# Mutating a minibinder against a Comamonas FimV family protein

The target was a FimV family protein from Comamonas.

Target sequence: MHRWKLSALAAAAFVSVALAPTDAAALALGPIRIQSALGENLRAEIAIPQITAAEMNSLSVQIAAPEVFRAQGMDYSSAARSVQVSLQRNPDGTASLRLSSNTPINEPFVDLVIDSQWSTGNLVRTYTLLLDPPASQRRTAPAPT

Starting binder: PPFFEDEEDARPYFRYPEFRRLYRDYRRRFRYYRRYIGPGERRRFRRRFYRALSDEFYQRYLQ

Structure prediction before any mutation:
């Protein structure tokens, strides 16, 4: 994509970053599984396969503010405004995020930006979802083109 | 996270069977929606298609 940009950043050499330990591997948002189709209220889950008890106890997650969507180059849609995020604690010590909306999603693409914070860090993660066609359409042959 | 916005960005991955399987699934959905896209929105729709595809490919195979 941009060998020039990488070269400029490499030339700036960030030795201070190499000296500081990072905890980026402590908590990460995993794959999203979409359970709903176009025309339904959104239902989706995001895995959090690696989370400590301290992180789980301090974790706050939400859909990011509109300015964060714009910073990521994404549209803050009415679909995104309708989505709520909740933390689920699994018995095996892992966690997941349950995403749901209170209105049907009538757009085939949904951009989501998840903003999360915990005691030792924070994370912004983007997802671009392509919803399945409505169930009533799965027996329909493609329209002639 | 890596980000495909067009076919050029995705081209190196077409040699992998797992990517081609995922691409076929996305193409079926894309074809369904494409017939409702006006000429002025085609580029934006294609960009979002590749974004969605790259997000799922990265999630499944590159983490």
């Amino acid at each position: 994509m941009h060998r020039w940009k990488l070269s400029a950043l490499a030339a700036a050499a960030f030795v201070s970053v190499a000296l500081a330990p990072t905890d980026a591997a402590a908590l990460a948002l995993g794959p999203i599984r979409i359970q709903s189709a176009l025309g339904e209220n959104l239902r989706a889950e995001i895995a959090i396969p690696q989370i400590t008890a301290a992180e789980m106890n301090s974790l706050s997650v939400q859909i990011a503010a509109p300015e964060v969507f714009r910073a990521q180059g994404m549209d803050y849609s009415s679909a995104a405004r309708s989505v709520q995020v909740s933390l689920q604690r699994n018995p095996d010590g892992t966690a997941s995020l349950r995403l749901s909306s209170n209105t049907p999603i009538n757009e085939p693409f949904v951009d989501l930006v998840i903003d999360s914070q915990w005691s030792t860090g924070n994370l912004v993660r983007t997802y671009t979802l392509l919803l399945d066609p409505p169930a009533s359409q799965r027996r329909t042959a493609p329209a002639p083109t | 996270p890596p980000f495909f916005e067009d076919e050029e960005d995705a081209r190196p991955y077409f040699r992998y069977p797992e990517f081609r399987r995922l691409y076929r699934d996305y193409r079926r959905r894309f074809r369904y929606y494409r017939r409702y896209i006006g000429p002025g929105e085609r580029r934006r729709f294609r960009r979002r298609f590749y974004r969605a595809l790259s997000d799922e490919f990265y999630q499944r195979y590159l983490q």

Every structure and outcome here was computed by comparing predicted interfaces, and none was measured.

## The binder's second and third helices

We began with Tyr32Arg/Arg35Lys/Arg44His/Ala52Gly. With these mutations in place, the binder was predicted to bind worse than the starting design, our first reference. In that reference, Tyr32 lay against the target's Pro133 and Gln137, Arg44 formed a salt bridge with its Asp75, and Ala52 touched its Thr128. Arg35 had no lasting partner. The mutant could not be placed reliably, so we could only guess whether the lost ring, the lost charge or a helix-loosening glycine mattered most.

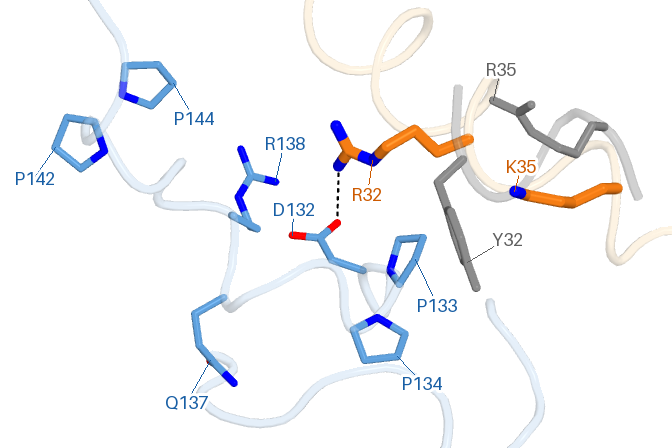
Tyr32Arg and Arg35Lys near the target's Pro133 and Gln137, with old side chains in gray, new ones in orange and target residues in blue. Only one of the repeated predictions is pictured each time, with dashes for its possible hydrogen bonds; only those that persist from model to model count as bonds in the text.

The Phe3Leu/Arg47Gln/Arg51Tyr/Ala52Ser mutant was also predicted to bind worse. The binder's Phe3 and Arg47 had only grazed the target, but Arg51 had hydrogen-bonded to the backbone of the target's Gly73 and, like Ala52, rested on its Thr128. That made positions 51 and 52 the natural suspects, though no trustworthy pose emerged to check this.

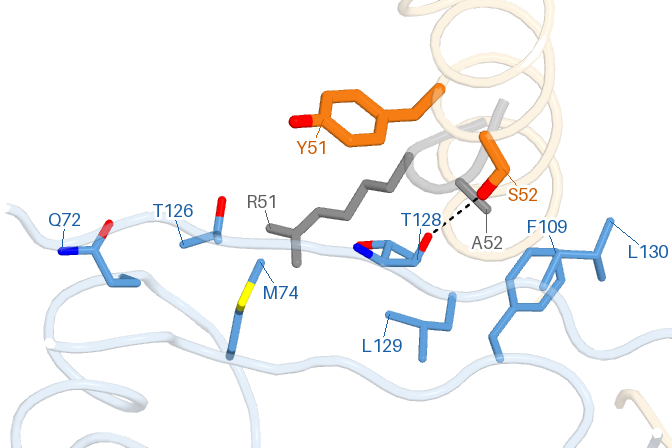
Arg51Tyr and Ala52Ser with the target's Met74, Phe109 and Thr128.

Next came Tyr33Lys/Arg35Tyr/Arg51Glu/Asp55Asn, and the modelled hold on the target was looser. Consider what Tyr33 had been doing: it nestled among the target's Leu38, Pro108, Leu130 and Pro133 and hydrogen-bonded to the backbone of Leu131 and Asp132. A flexible, charged lysine seemed a poor substitute in such greasy surroundings. But the binder's positions 51 and 55 had touched the target too, and the mutant's placement was uncertain. We kept the starting design.

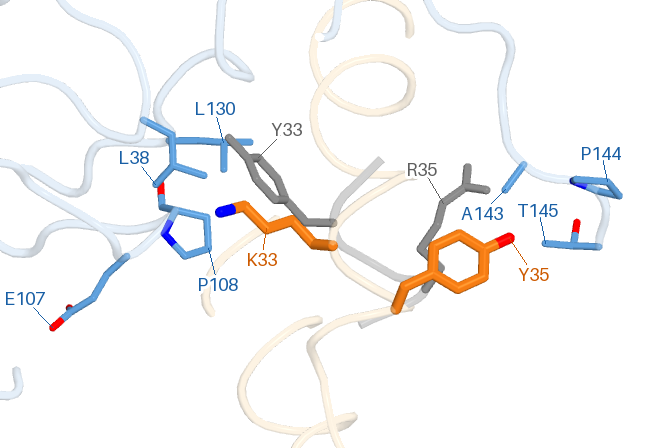
Tyr33Lys and Arg35Tyr, laid onto the earlier pose, with the target's Leu38, Pro108 and Leu130.

## Along the target's strands

If we made Arg51Gln/Asp55Ser, the prediction said, the binder would bind far better. Asp55 had leaned on the target's Tyr127, whereas Ser55 sat against its Thr128 and hydrogen-bonded to that residue's backbone. Gln51 gave up arginine's bond to the target's Gly73 and merely brushed Thr128. The pose shifted, and the binder's Gln59 gained a bond to the backbone of the target's Ile32.

Why might less side chain help? A small hydroxyl can reach a strand's backbone at close range without burying a charge, so the helix may have settled more snugly. Either mutation could have contributed, and both went into the new reference.

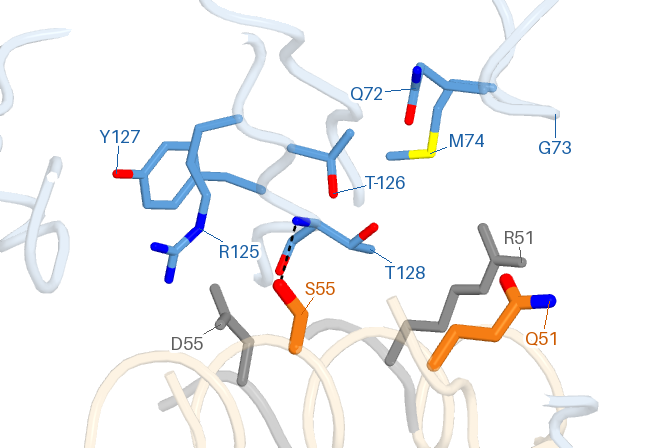
Asp55Ser and Arg51Gln with the target's Gly73, Tyr127 and Thr128.

Arg29Leu/Gln59Asn seemed to enhance the predicted affinity further. Arg29 had formed a salt bridge with the target's Asp132 and a hydrogen bond to its Leu130 backbone. Leu29 surrendered both but still packed against Leu130 and Pro133, nonpolar partners that suit a leucine. The shorter Asn59 left the target's Pro31 and Ile32, stayed against its Tyr127, and hydrogen-bonded to its Arg125 and the backbone of Thr126.

The pose moved again. The binder's Tyr32 and Tyr36 reached the target's tail, at Gln137, Arg138 and Pro142, while its Phe45 slipped off the target's Pro108. We could not divide the credit, but the salt bridge was evidently dispensable. This mutant became the reference.

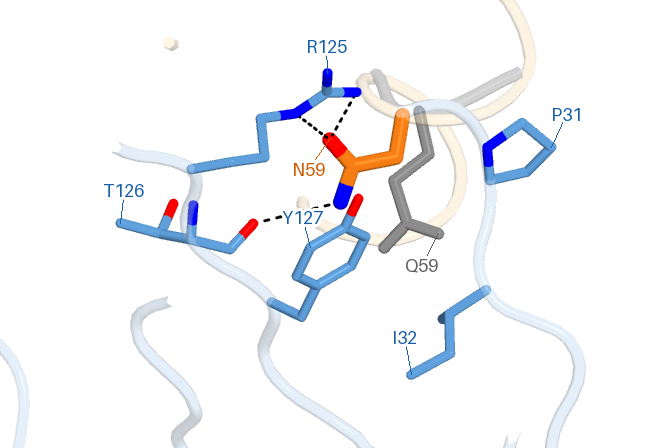
Gln59Asn with the target's Pro31, Ile32, Arg125, Thr126 and Tyr127.

## The binder's outlying positions

What Pro2Leu/Asp6Asn/Tyr23Phe/Phe30Tyr did to predicted binding was to strengthen it. None of these binder positions had a steady contact with the target, before or after. The pose shifted, and the recently gained contacts with the target's Gln137, Arg138 and Pro142 disappeared, suggesting they had not been essential. The contacts did not explain the improvement. All four mutations were carried into the reference.

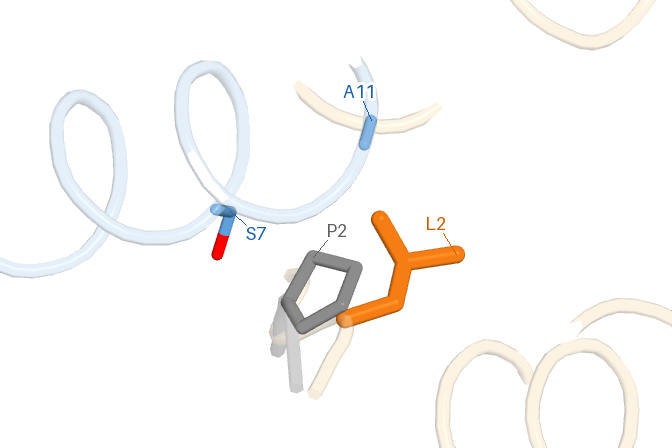
Pro2Leu, with the old binder laid onto the new pose, near the target's Ser7 and Ala11.

With Arg44Tyr/Ser54Ala in place, the binder was expected to bind about the same. By then Arg44 had already lost its salt bridge to the target's Asp75, and neither position engaged the target in either form. The binder's Phe45 regained the target's Pro108 to no evident benefit, so the reference stood.

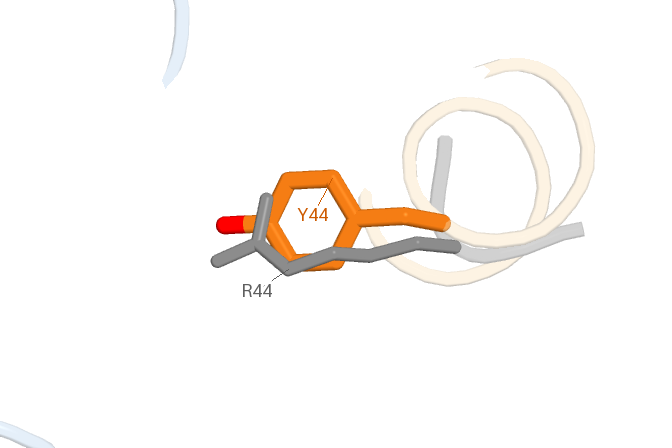
Arg44Tyr, with no target residue close enough to be drawn.

The Glu5Asn/Glu8Arg mutant was likewise predicted to bind about as well as the reference. It removed two negative charges and added a positive one near the binder's N-terminus, but neither old nor new side chains made steady contact with the target. We did not keep it.

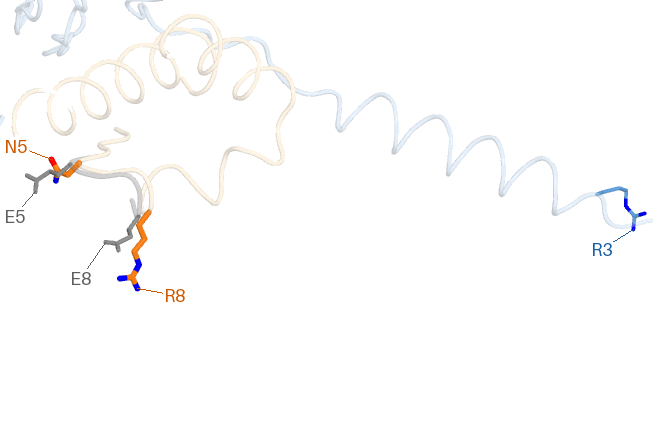
Glu5Asn and Glu8Arg with the target's Arg3.

## The central contacts and their surroundings

Then came Asp9His/Tyr13Leu/Ser55His/Arg60Met, and the computed hold on the target was far looser. The binder's positions 9 and 13 lay outside the interface, and Met60 lost only a glancing touch on the target's Pro31. His55 still hydrogen-bonded to the backbone of the target's Thr128, but now pressed on its Thr126 and Tyr127. The pose shifted, and the binder's Asn59 exchanged packing on the target's Tyr127 for Pro31. Keeping the hydrogen bond was therefore not enough. Perhaps the bulky ring displaced the helix, although the other mutations could have contributed.

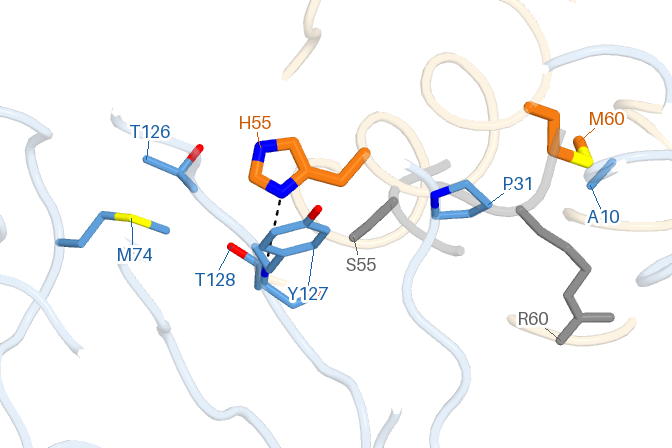
Ser55His and Arg60Met with the target's Pro31, Thr126, Tyr127 and Thr128.

If we made Pro1Tyr/Tyr33Met/Phe45Ile/Gln51Val, the binder was expected to bind far worse. Two aromatic contacts were altered together: Tyr33 in the target's leucine and proline patch, and Phe45 against its Phe109. The binder's Pro1 and Gln51 had made little or no contact. Methionine and isoleucine are hydrophobic, but neither offers a flat ring, and methionine lacks tyrosine's hydroxyl. Shape may thus have mattered as well as greasiness, though we had no dependable pose to confirm it.

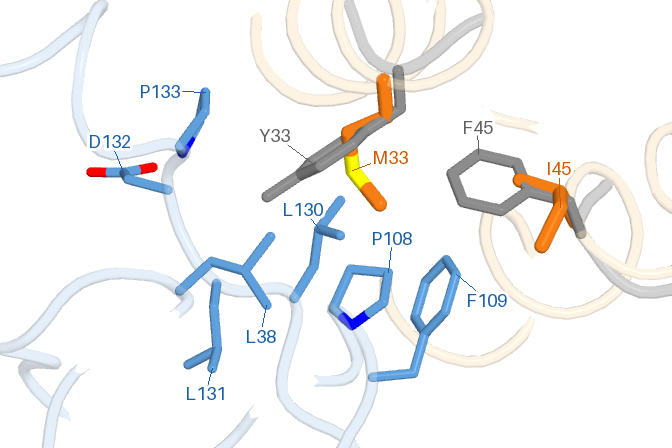
Tyr33Met and Phe45Ile, laid onto the earlier pose, with the target's Leu38, Pro108, Phe109 and Leu130.

Ser55Pro/Leu62Met appeared to diminish the predicted affinity sharply. The binder's Leu62 had no regular partner on the target, which pointed toward position 55. Proline has no hydroxyl to offer the backbone of the target's Thr128, and it tends to kink a helix. That remained an inference, since the mutant found no convincing placement.

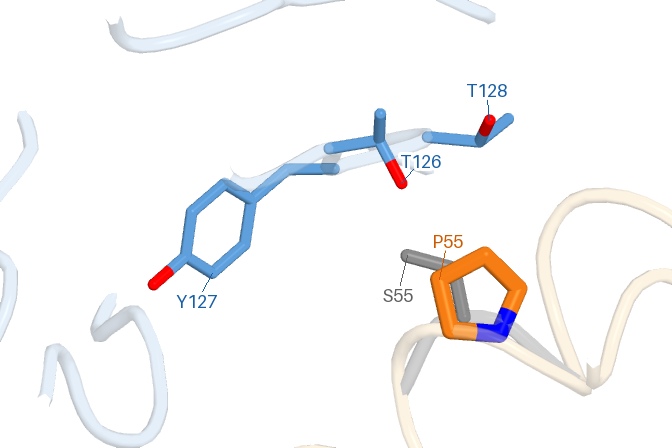
Ser55Pro, laid onto the earlier pose, with the target's Thr126, Tyr127 and Thr128.

What Asp9Glu/Arg48Tyr did to modelled binding was to weaken it greatly. Asp9Glu was a conservative change away from the interface. Arg48, however, had done two jobs, lying against the target's Phe109 and forming a salt bridge with its Asp111. Tyrosine might manage the packing but cannot supply the charge. Even without a reliable pose, this was our strongest hint that the arginine mattered.

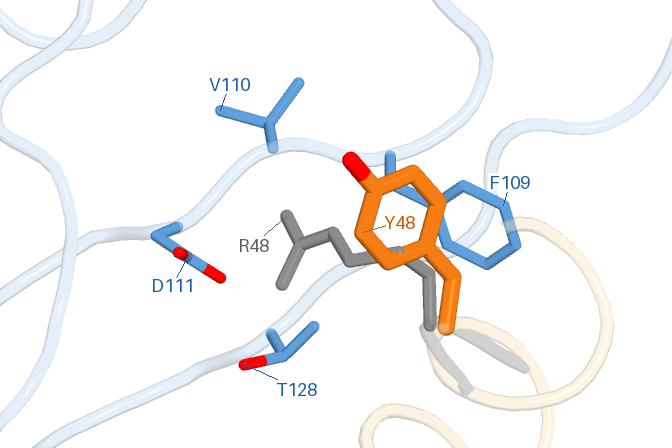
Arg48Tyr, laid onto the earlier pose, with the target's Phe109 and Asp111.

With Leu2Phe/Tyr32Arg/Tyr33Glu/Arg48Asn in place, the binder was predicted to bind far worse. Leu2 had no steady contact, but the other mutations removed both tyrosine rings from the target's Pro133 and took away the partner of its Asp111. Glu33 would also bring a negative charge to a nonpolar patch near the target's Asp132. Any of these could have hurt, and the mutant's position on the target was unresolved.

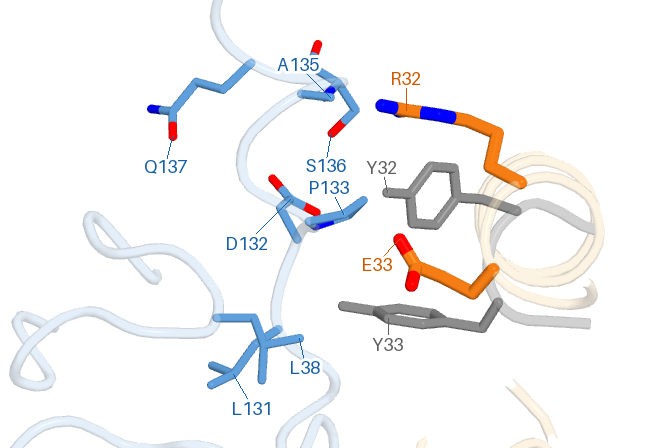
Tyr33Glu and Tyr32Arg, laid onto the earlier pose, with the target's Leu38, Asp132 and Pro133.

The Leu29Val/Arg48Ile mutant was also predicted to bind far worse. In the reference, Leu29 spanned the target's Leu130, Asp132 and Pro133. Valine has less reach and is less comfortable in a helix, while isoleucine, like tyrosine and asparagine before it, could not form a salt bridge with the target's Asp111. Again there was no credible pose, and losing the binder's Arg48 might alone have accounted for the result.

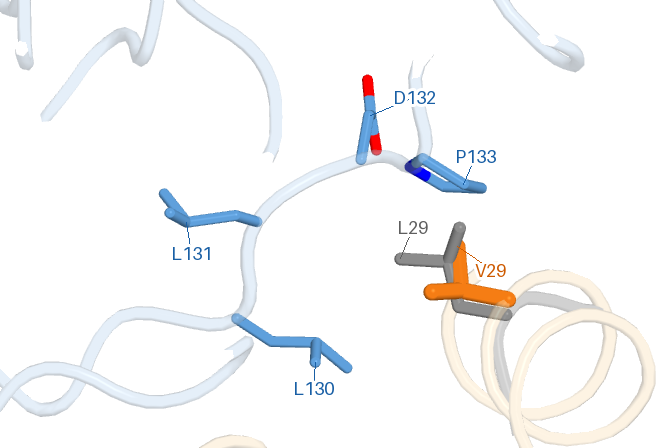
Leu29Val, laid onto the earlier pose, with the target's Leu130, Asp132 and Pro133.

We turned to Leu2Glu/Leu29Tyr/Ser55Leu/Gln63Ala, and the predicted hold was far looser. Tyr29 kept leucine's packing partners and even added a hydrogen bond to the target's Asp132. Leu55 spread across the target's Thr126, Tyr127 and Thr128 but lost serine's bond to the backbone. The binder's Glu2 and Ala63 only skimmed the target, and in the shifted pose its Phe3 reached the target's Met74.

Notice that these extra contacts did not rescue the mutant. As with histidine, a larger residue at position 55 may have held the helix off the strand, though it was not tested alone. The reference stayed as it was.

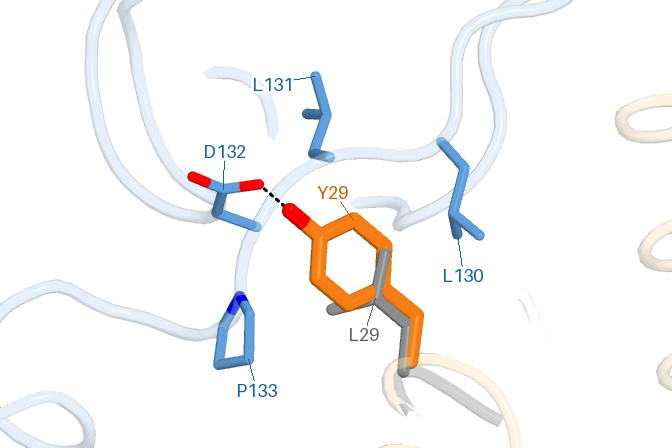
Leu29Tyr with the target's Leu130, Asp132 and Pro133.

## The binder's N-terminal region

If we made Phe3Leu/Glu8Phe, the binder was expected to bind about equally well. Neither position held a steady contact before or after. At the other end of the chain, the binder's Gln63 came to rest on the target's Arg125 with no clear gain, and we left these mutations behind.

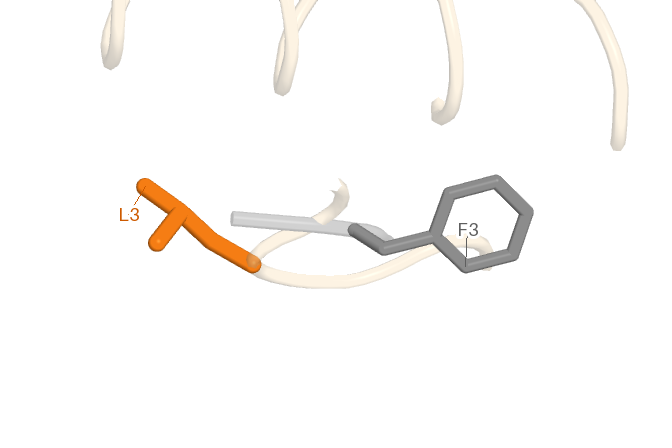
Phe3Leu, with the old binder laid onto the new pose and no target residue close enough to be drawn.

## The interface as a whole

The best design was the reference carrying Pro2Leu/Asp6Asn/Tyr23Phe/Arg29Leu/Phe30Tyr/Arg51Gln/Asp55Ser/Gln59Asn. It was predicted to bind far better than the starting design, and its interface was modelled with confidence.

Final binder: PLFFENEEDARPYFRYPEFRRLFRDYRRLYRYYRRYIGPGERRRFRRRFYQALSSEFYNRYLQ

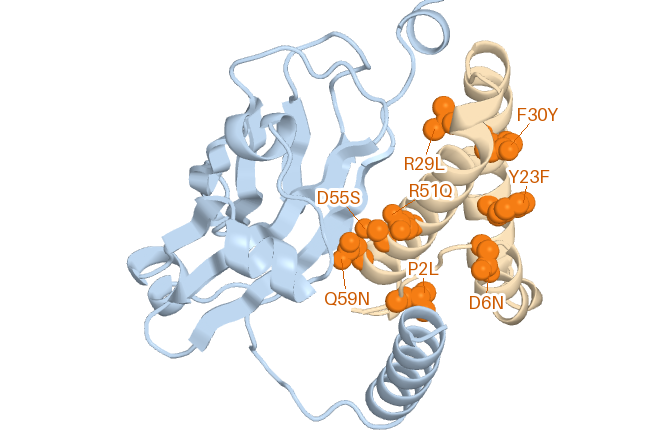
The whole final complex, with the target in pale blue, the binder in pale orange and side chains that differ from the start as orange spheres.

So what did this target want? On the binder's second helix, the predictions favored nonpolar and aromatic side chains. Tyr26 and Leu29 covered the target's Leu130, Tyr32 met its Pro133, and Tyr33 filled the patch formed by its Leu38, Pro108, Leu130 and Pro133 while bonding to its Leu131 backbone.

On the third helix, they favored Phe45 and Arg48 against the target's Phe109, with the arginine's charge paired to its Asp111. Small residues followed: Ala52 against the target's Phe109 and Thr128, and Ser55 bonding to that threonine's backbone. Beyond them, the binder's Tyr58 lay on the target's Arg125, and the short amide of Asn59 bonded to that arginine while resting on the target's Tyr127.

The predictions argued against replacing the binder's Tyr33 or Arg48, and against bulk or proline at position 55, although each lesson came from combined mutations. Above all, they favored a close fit to the target's strands and the adjoining nonpolar patch over simply adding contacts.